Engineer: The target is a trypsin-like serine protease, and the site is its catalytic cleft. The binder is an 89-residue minibinder.

Target sequence: MKIAKLLAAAAAAALLLMPANSATAAPAEDSTVHKNIAGGSTTSVSAAPFAAQVSFDAAGTRVGCAGSQISASWVITAKHCNSTSLRSVRLGSTYLQSGGTVRTVAARYASPMGDVLLLKLSAPHYGTYVGLSGSFPASGEAAKVYGWGYQSEGSGAMSYFLKAADVTVTGQGSDPSGGPTVTTRSRTGHTLNGDSGGPLIVNGKLTGVLSTSSILPAQNPSDYTGYTNDHASVARNLSWITSVSGVPGS

Starting binder: MKTRSFESGGFRQTVRVNPDNPFERNRLSPEELRRKIEKFVKEVKKLKPEKNEEALAKLLKKFLAEVNQPGITVEFQPKSGAVLVKRIV

The predicted pose of the binder on its target:
Amino acid sequence: MKIAKLLAAAAAAALLLMPANSATAAPAEDSTVHKNIAGGSTTSVSAAPFAAQVSFDAAGTRVGCAGSQISASWVITAKHCNSTSLRSVRLGSTYLQSGGTVRTVAARYASPMGDVLLLKLSAPHYGTYVGLSGSFPASGEAAKVYGWGYQSEGSGAMSYFLKAADVTVTGQGSDPSGGPTVTTRSRTGHTLNGDSGGPLIVNGKLTGVLSTSSILPAQNPSDYTGYTNDHASVARNLSWITSVSGVPGS
Amino acid sequence: MKTRSFESGGFRQTVRVNPDNPFERNRLSPEELRRKIEKFVKEVKKLKPEKNEEALAKLLKKFLAEVNQPGITVEFQPKSGAVLVKRIV
Repeated sequence: MKIAKLLAAAAAAALLLMPANSATAAPAEDSTVHKNIAGGSTTSVSAAPFAAQVSFDAAGTRVGCAGSQISASWVITAKHCNSTSLRSVRLGSTYLQSGGTVRTVAARYASPMGDVLLLKLSAPHYGTYVGLSGSFPASGEAAKVYGWGYQSEGSGAMSYFLKAADVTVTGQGSDPSGGPTVTTRSRTGHTLNGDSGGPLIVNGKLTGVLSTSSILPAQNPSDYTGYTNDHASVARNLSWITSVSGVPGS
Repeated sequence: MKTRSFESGGFRQTVRVNPDNPFERNRLSPEELRRKIEKFVKEVKKLKPEKNEEALAKLLKKFLAEVNQPGITVEFQPKSGAVLVKRIV
């Protein structure tokens, strides 16, 4: 059926009959503008050097979550990504499933307070790390999310390029682990499957870890402002993050 | 483990992740989940949920049993009458 496209993958719904993929999974490019996380924009590791792909195999090909590198040996992601198959992260790459450096995970630590997971890498990766916010953001603050997740609700196609979307902080909520979240309203795009664990950036700092998002219509919406995301709060998990990883707030 | 809270004027119910295995597999494809959510939302709108609390609770229980996956949150917003469904992504 498929070619390593993420297993679920579907990138393009139709059009090309591949001579034996499939298990089935070539996306057709949208025939309109190259409109792409649903919506948002294509970006790169230059804009978010800390962005990580979290994979359910050692080779870094079964990407299922995103994350953020917070120091040479530590990646933060969502606790709900902690499957027994979680094995590796890819760092320093714009591209889904290729490029950059793949590191295996030596240890995992699940937050007792929320949907946060720390991954200790088996070997360090030296690069640009994201700083951890020590404060809960104010309502109305502009923020960005990043990920390689699905690009429409009805498609299983993850994005080959790292994407970004603008969101606005709206307040506090709860994640499925019962922990405190930063809530955001979508603006230029909306988070979807495969974006979990990815960064919420406010004023250049990691402020949240994507946990859940509201359902988006299958049609390509032109207005995301009715939709919300919940990000596990970095500030509210910070003492635990520091105690496990040694990485302080800044 | 599963939790539910019900407050005057609205509700929020979350299917929590298992603390011994906090990452559970998804059982439905995104398309299947969306279709079940659309059906559920349609049924809730028919109930006029602000007046039919017991019927809403039964419908919610049936929906959560049919979906049978962790990380689903259902919220009812009584001022707008909206039902908001969030899921792990």

How do they meet?

Analyst: All structures and outcomes here are computed predictions, untested by experiment. The binder's second strand runs along target S213 to I215, placing its terminal V89 beside the target's catalytic S196. Binder K86 and R87 form salt bridges with target D230 and E153, respectively. Each mutant is compared with the parent sequence, meaning the best design so far.

Engineer: What happens to binding in the R34Y+I88T+V89W mutant?

Analyst: It is predicted to fall sharply. In the parent sequence, R34 in the first helix touches target A218, I88 meets target H80, and V89 nestles around target S196. The mutant cannot be placed reliably. Tryptophan may overfill the terminal pocket, but its effect isn't isolated.

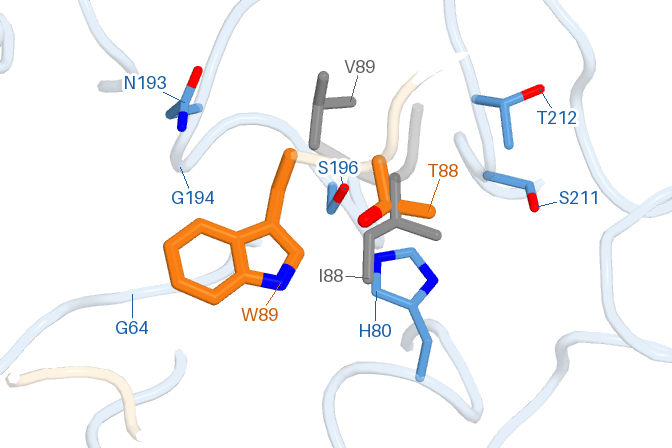
V89W and I88T near target H80 and S196, with old side chains gray, new ones orange and target residues blue. Dashes in these pictures mark polar contacts in a single prediction; the discussion ignores those that don't recur across predictions.

Engineer: Is E38A+Q77S worse at binding than the parent sequence?

Analyst: No, it is predicted to be better, and both mutations carry forward. Binder E38 in the first helix has no stable contact, whereas alanine rests against target P217, which binder R34 and I37 now also reach. Position 77, in the first strand, makes no lasting contact either way. A small nonpolar residue may let the helix settle closer, though the mutations aren't tested separately.

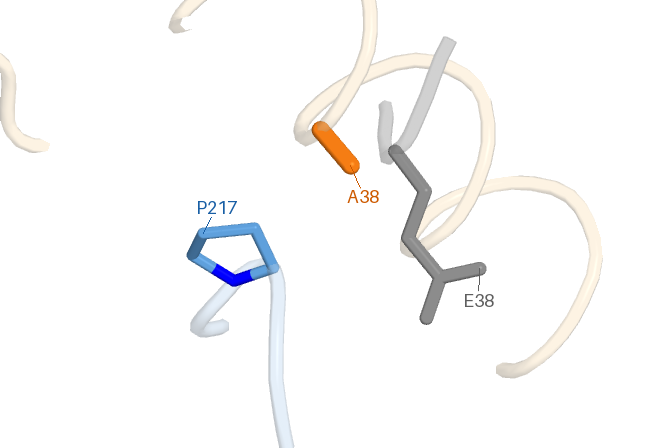
E38A beside target P217.

Engineer: Would V17K+L84F+R87E count as affinity-maturing?

Analyst: No, predicted affinity erodes badly. In the parent sequence, loop residue V17 touches target H80, strand residue L84 grazes target S214 and T228, and R87 pairs with target E153. No dependable binding mode remains. Glutamate facing glutamate suggests repulsion, although the other mutations may contribute.

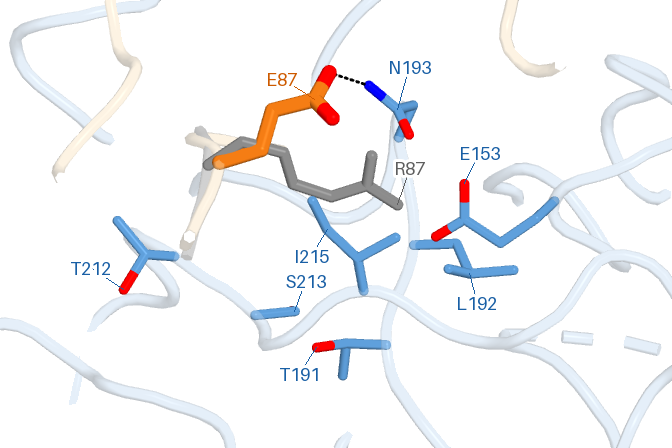
R87E near target E153, S213 and I215.

Engineer: Does R34H+R87Y hold onto the target as well as the parent sequence?

Analyst: No, it is predicted to hold less well. Tyrosine keeps the backbone bond to target S213 but replaces the salt bridge with hydrogen bonds to target E153 and N193. Histidine retains target P217 while trading L216 and Q219 for other neighbours. The new contacts apparently don't repay the losses.

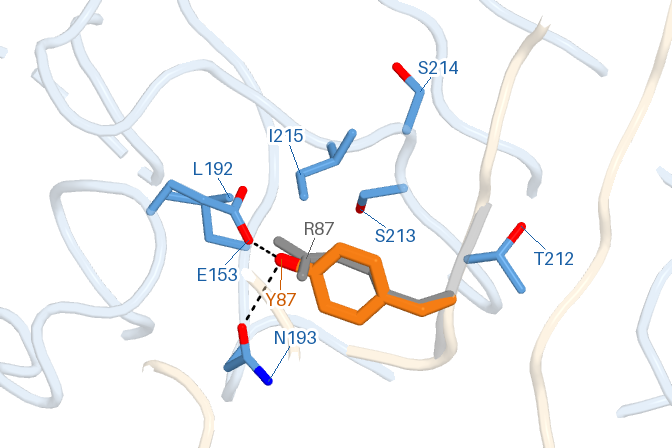
R87Y among target E153, N193 and I215.

Engineer: Does P30Q undermine what the parent sequence does well?

Analyst: Yes, predicted binding weakens. This proline in the binder's first helix lies against target E153. Glutamine instead hydrogen-bonds to target N193, the binder shifts, and its V85 loses packing against target I215. Proline's compact, rigid ring may help seat the helix.

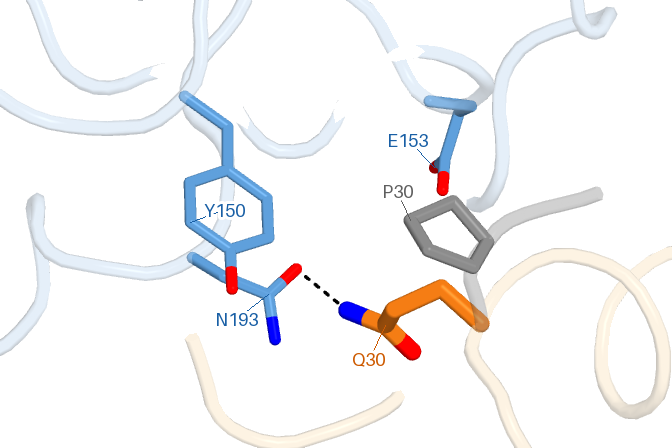
P30Q near target Y150, E153 and N193.

Engineer: What happens to binding with R34S+V89W?

Analyst: It is expected to drop steeply. The parent sequence has R34 against target L216, P217 and Q219, and V89 hydrogen-bonded to the backbone of target G194 to S196. The mutant finds no convincing placement. Both tryptophan mutants behave this way, suggesting a cramped pocket, though both also replace R34.

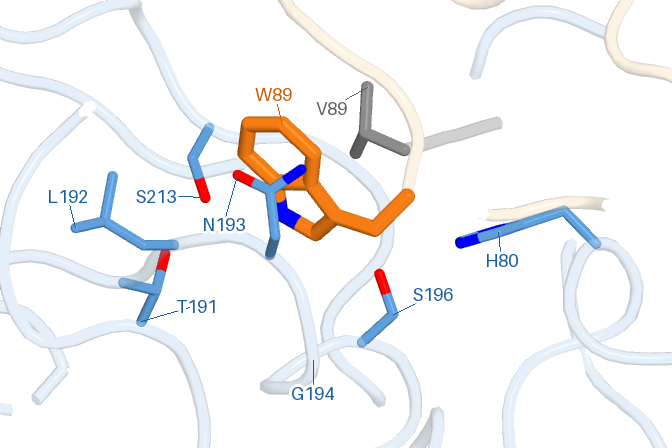
V89W near target H80, L192 and S196.

Engineer: Is P22F+R34E+K86R a worse binder than the parent sequence?

Analyst: No, it is predicted to be about equivalent, and the parent sequence stays. Binder R86 preserves the salt bridge to target D230 and adds a hydrogen bond to target T228. In the binder's loop, F22 keeps target F56 and exchanges S83 for C65 and H80, while binder E34 retains only target P217. Gains and losses may cancel.

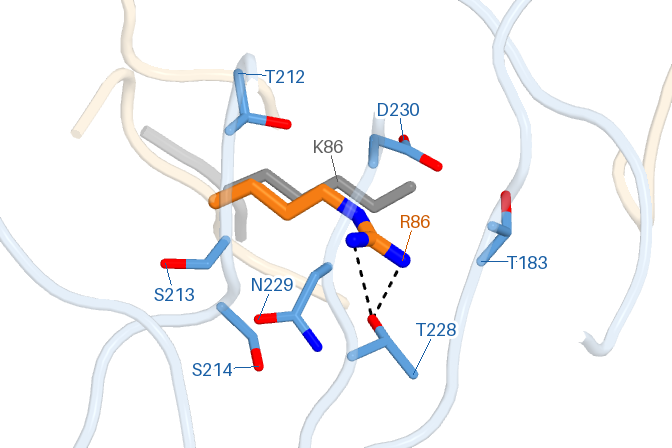
K86R beside target T228 and D230.

Engineer: Would P19H+D20F+R25Y mature affinity?

Analyst: No, modelled affinity stays roughly flat, so these loop mutations aren't kept. Binder H19 loses proline's backbone bond to target S83. Binder D20 and R25 only skim the surface, whereas F20 meets target C65, H80 and C81, and Y25 meets target G156. The binder repositions, with no net benefit from the aromatic contacts.

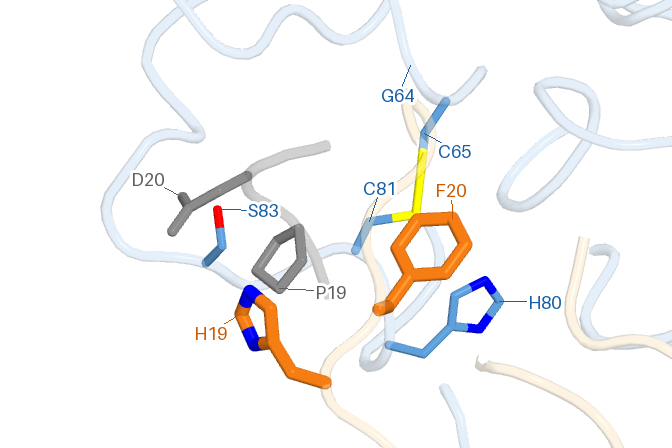
D20F and P19H near target C65, H80 and S83, with the old binder overlaid on the new pose.

Engineer: Does P22F+N26K hold on as well as before?

Analyst: No, its predicted grip is weaker. Binder N26 hydrogen-bonds to target N193, while lysine finds no steady partner. Binder F22 gives up proline's contacts with target F56 and S83 and merely brushes H80. Since P22F also appears in a neutral mutant, suspicion falls on N26K, without proof.

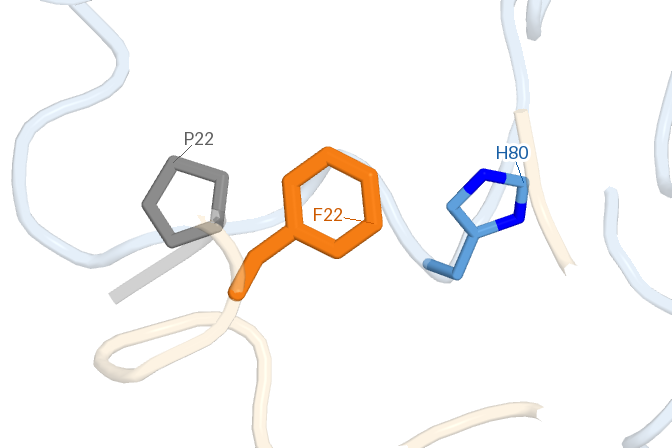
P22F near target H80, with the old binder overlaid on the new pose.

Engineer: Does F23Y+K86N+R87N undermine the parent sequence?

Analyst: Yes, severely, according to the prediction. In the parent sequence, loop residue F23 touches target F56, and K86 and R87 pair with target D230 and E153. The mutant has no trustworthy docked position. Removing both positive charges opposite acidic residues is a plausible cause.

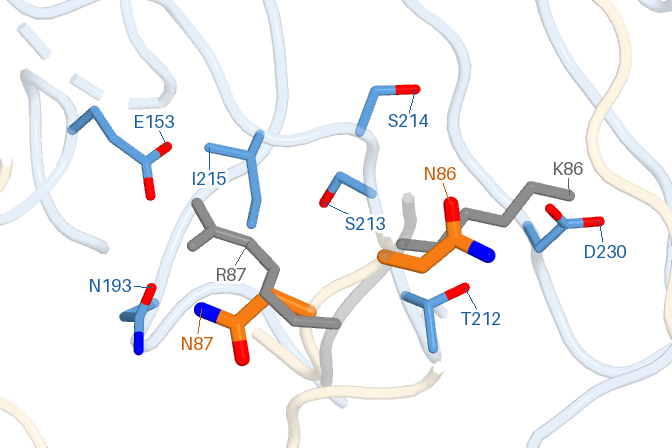
R87N and K86N near target E153, S213 and D230.

Engineer: What does V85F do to binding?

Analyst: Predicted binding goes down. This second-strand position keeps its backbone bond to target I215 but loses valine's packing there. The binder shifts, and its V17 leaves target H80. A compact, beta-branched residue probably suits this strand better than an aromatic ring.

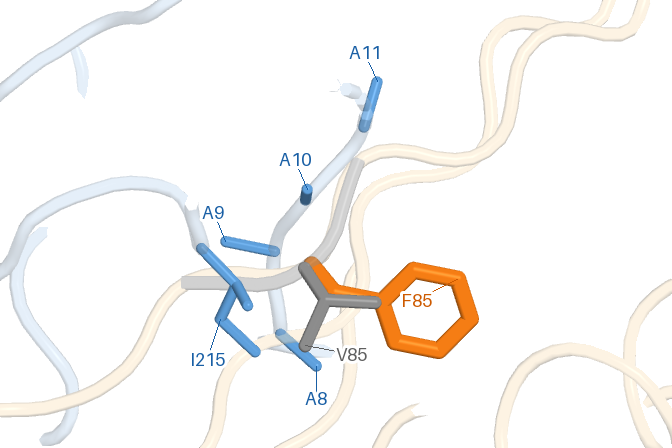
V85F with target I215 and A8 to A11.

Engineer: Is G71S worse at binding?

Analyst: Yes, it is predicted to be far worse. The binder's loop glycine only grazes target P176, and serine makes no stable contact. Yet the pose changes, and binder V17, P22 and F23 lose target H80, S83 and F56, respectively. The local contact doesn't explain so large an effect; perhaps the loop needs backbone angles that favor glycine.

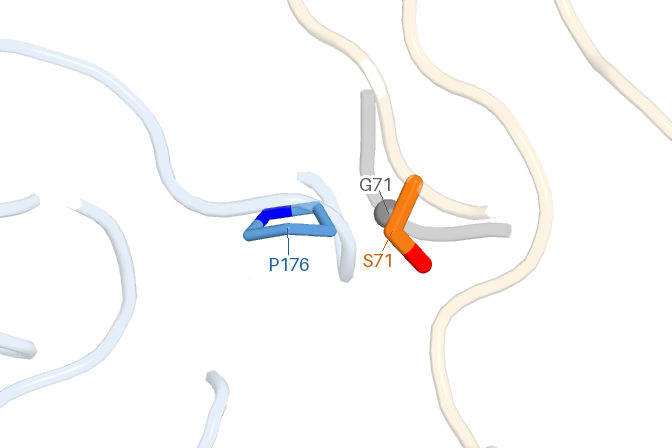
G71S near target P176.

Engineer: Would I88T+V89I be an affinity-maturing change?

Analyst: No, computed affinity declines. Binder T88 touches target H80, as isoleucine does. Binder I89 reaches target T191 but loses T212, S213 and the backbone bond to D195. Even one extra carbon may disturb the terminal fit, though threonine could share responsibility.

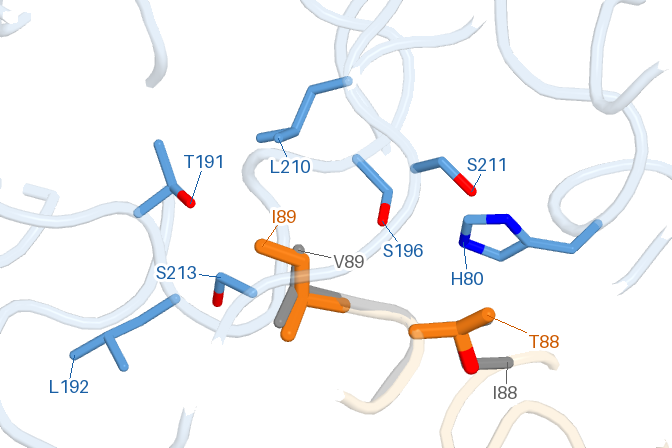
V89I and I88T near target H80, T191 and S196.

Engineer: Does R34L+K86T hold the target equally well?

Analyst: No, it is expected to hold less well. Threonine cannot form lysine's salt bridge to target D230, and leucine meets target E153 and A218 in place of L216, P217 and Q219. The binder also shifts. The contrast with the neutral mutant containing K86R suggests that positive charge at 86 matters.

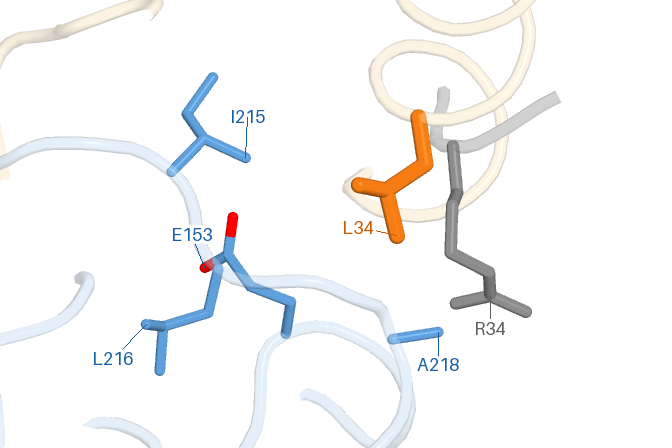
R34L near target E153, L216 and A218, with the old binder overlaid on the new pose.

Engineer: Does I37V+N52R+R87V undermine what the parent sequence does well?

Analyst: No, it builds on it, with better predicted binding, and all three mutations carry forward. Binder V87 loses the salt bridge to target E153 but keeps the S213 backbone bond and I215 contact. Binder V37 retains target I215 while leaving P217, and position 52 in the second helix has no steady contact before or after. As the pose adjusts, binder P30 gains target Y150 and binder V41 gains target P217. The salt bridge from 87 seems dispensable here, though no single mutation can take the credit.

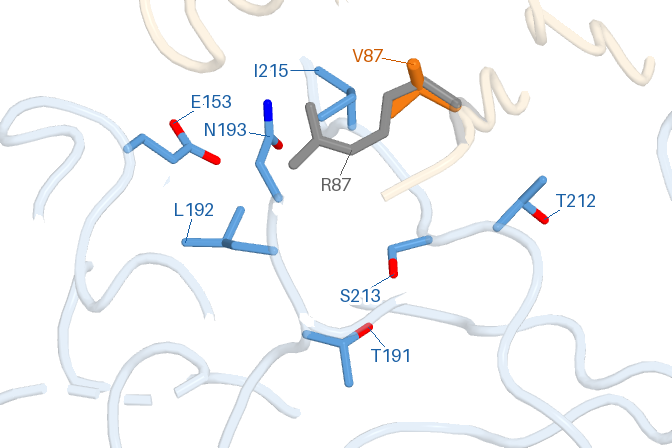
R87V near target E153, S213 and I215.

Engineer: What happens to binding with T73I?

Analyst: It is predicted to rise, and the mutation joins the parent sequence. Threonine in the binder's first strand hardly reaches target P176, whereas isoleucine lies against both D175 and P176. The pose shifts, and binder R34 gains target A218. A larger nonpolar side chain probably covers the proline ring better.

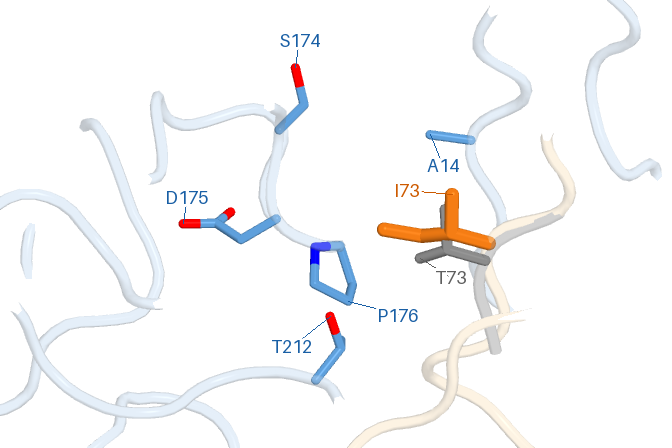
T73I beside target D175 and P176, with the old binder overlaid on the new pose.

Engineer: Is F23R+A38S+G71W worse at binding than this parent sequence?

Analyst: Yes, much worse in the prediction. Binder R23 loses phenylalanine's contact with target G64. Binder S38 keeps target P217 and adds a hydrogen bond to A218, while binder W71 reaches target H80 and P176, which glycine doesn't. Those gains don't explain the drop. Given G71S, losing the glycine is a reasonable suspect.

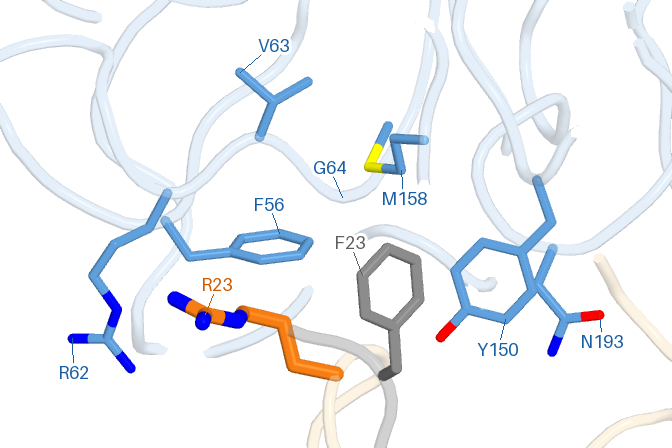
F23R near target F56, V63 and G64.

Engineer: Would V87I mature affinity?

Analyst: No, predicted affinity erodes. Isoleucine keeps valine's backbone bond to target S213 and its contact with I215, but the binder moves, its R34 losing target L216 and its D20 gaining target T84. The local contacts offer no clear cause; the extra bulk may nudge the helix.

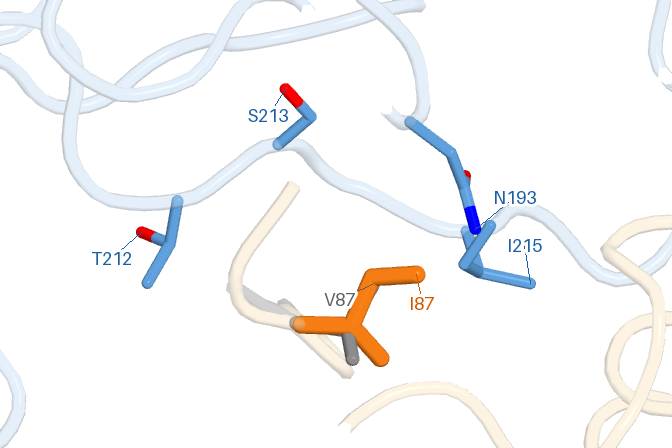
V87I near target N193, S213 and I215.

Engineer: Which design is best overall?

Analyst: The one carrying I37V+A38 from E38A, together with N52R+T73I+Q77S+R87V. It is predicted to bind far better than the start, with a confidently modelled interface.

Final sequence: MKTRSFESGGFRQTVRVNPDNPFERNRLSPEELRRKVAKFVKEVKKLKPEKREEALAKLLKKFLAEVNQPGIIVEFSPKSGAVLVKVIV

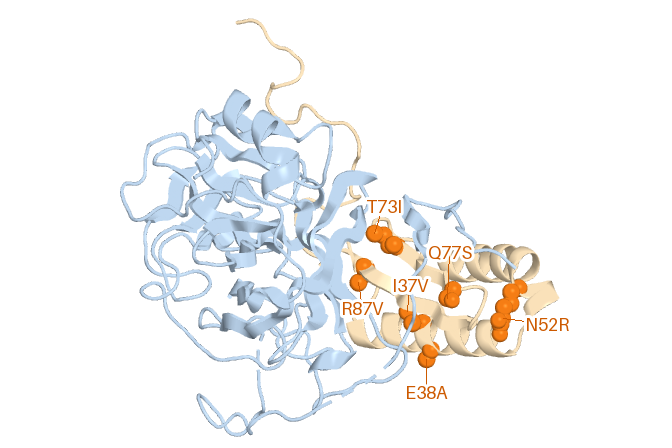
The final complex, with the target pale blue, the binder pale orange and side chains that differ from the start as orange spheres.

Engineer: What does this target want from a binder?

Analyst: The predictions favor a strand whose backbone pairs with target S213 and I215 and ends beside S196. On the binder, that means compact valines at 85, 87 and 89, a positive residue at 86 facing target D230, and isoleucine at 88 against target H80.

Around that strand, they favor nonpolar support: binder I73 over target P176, and binder V37, A38 and V41 around target P217. Binder P30 and R34 are worth keeping, with R34 supplying the final design's salt bridge to target E153. Several of these preferences rest on combined mutations, so they are less certain than T73I.

The predictions argue against enlarging the strand's valines, removing the charge at 86, putting an acid at 87, or replacing binder P30 or G71. That glycine shows that a residue can matter while making almost no contact.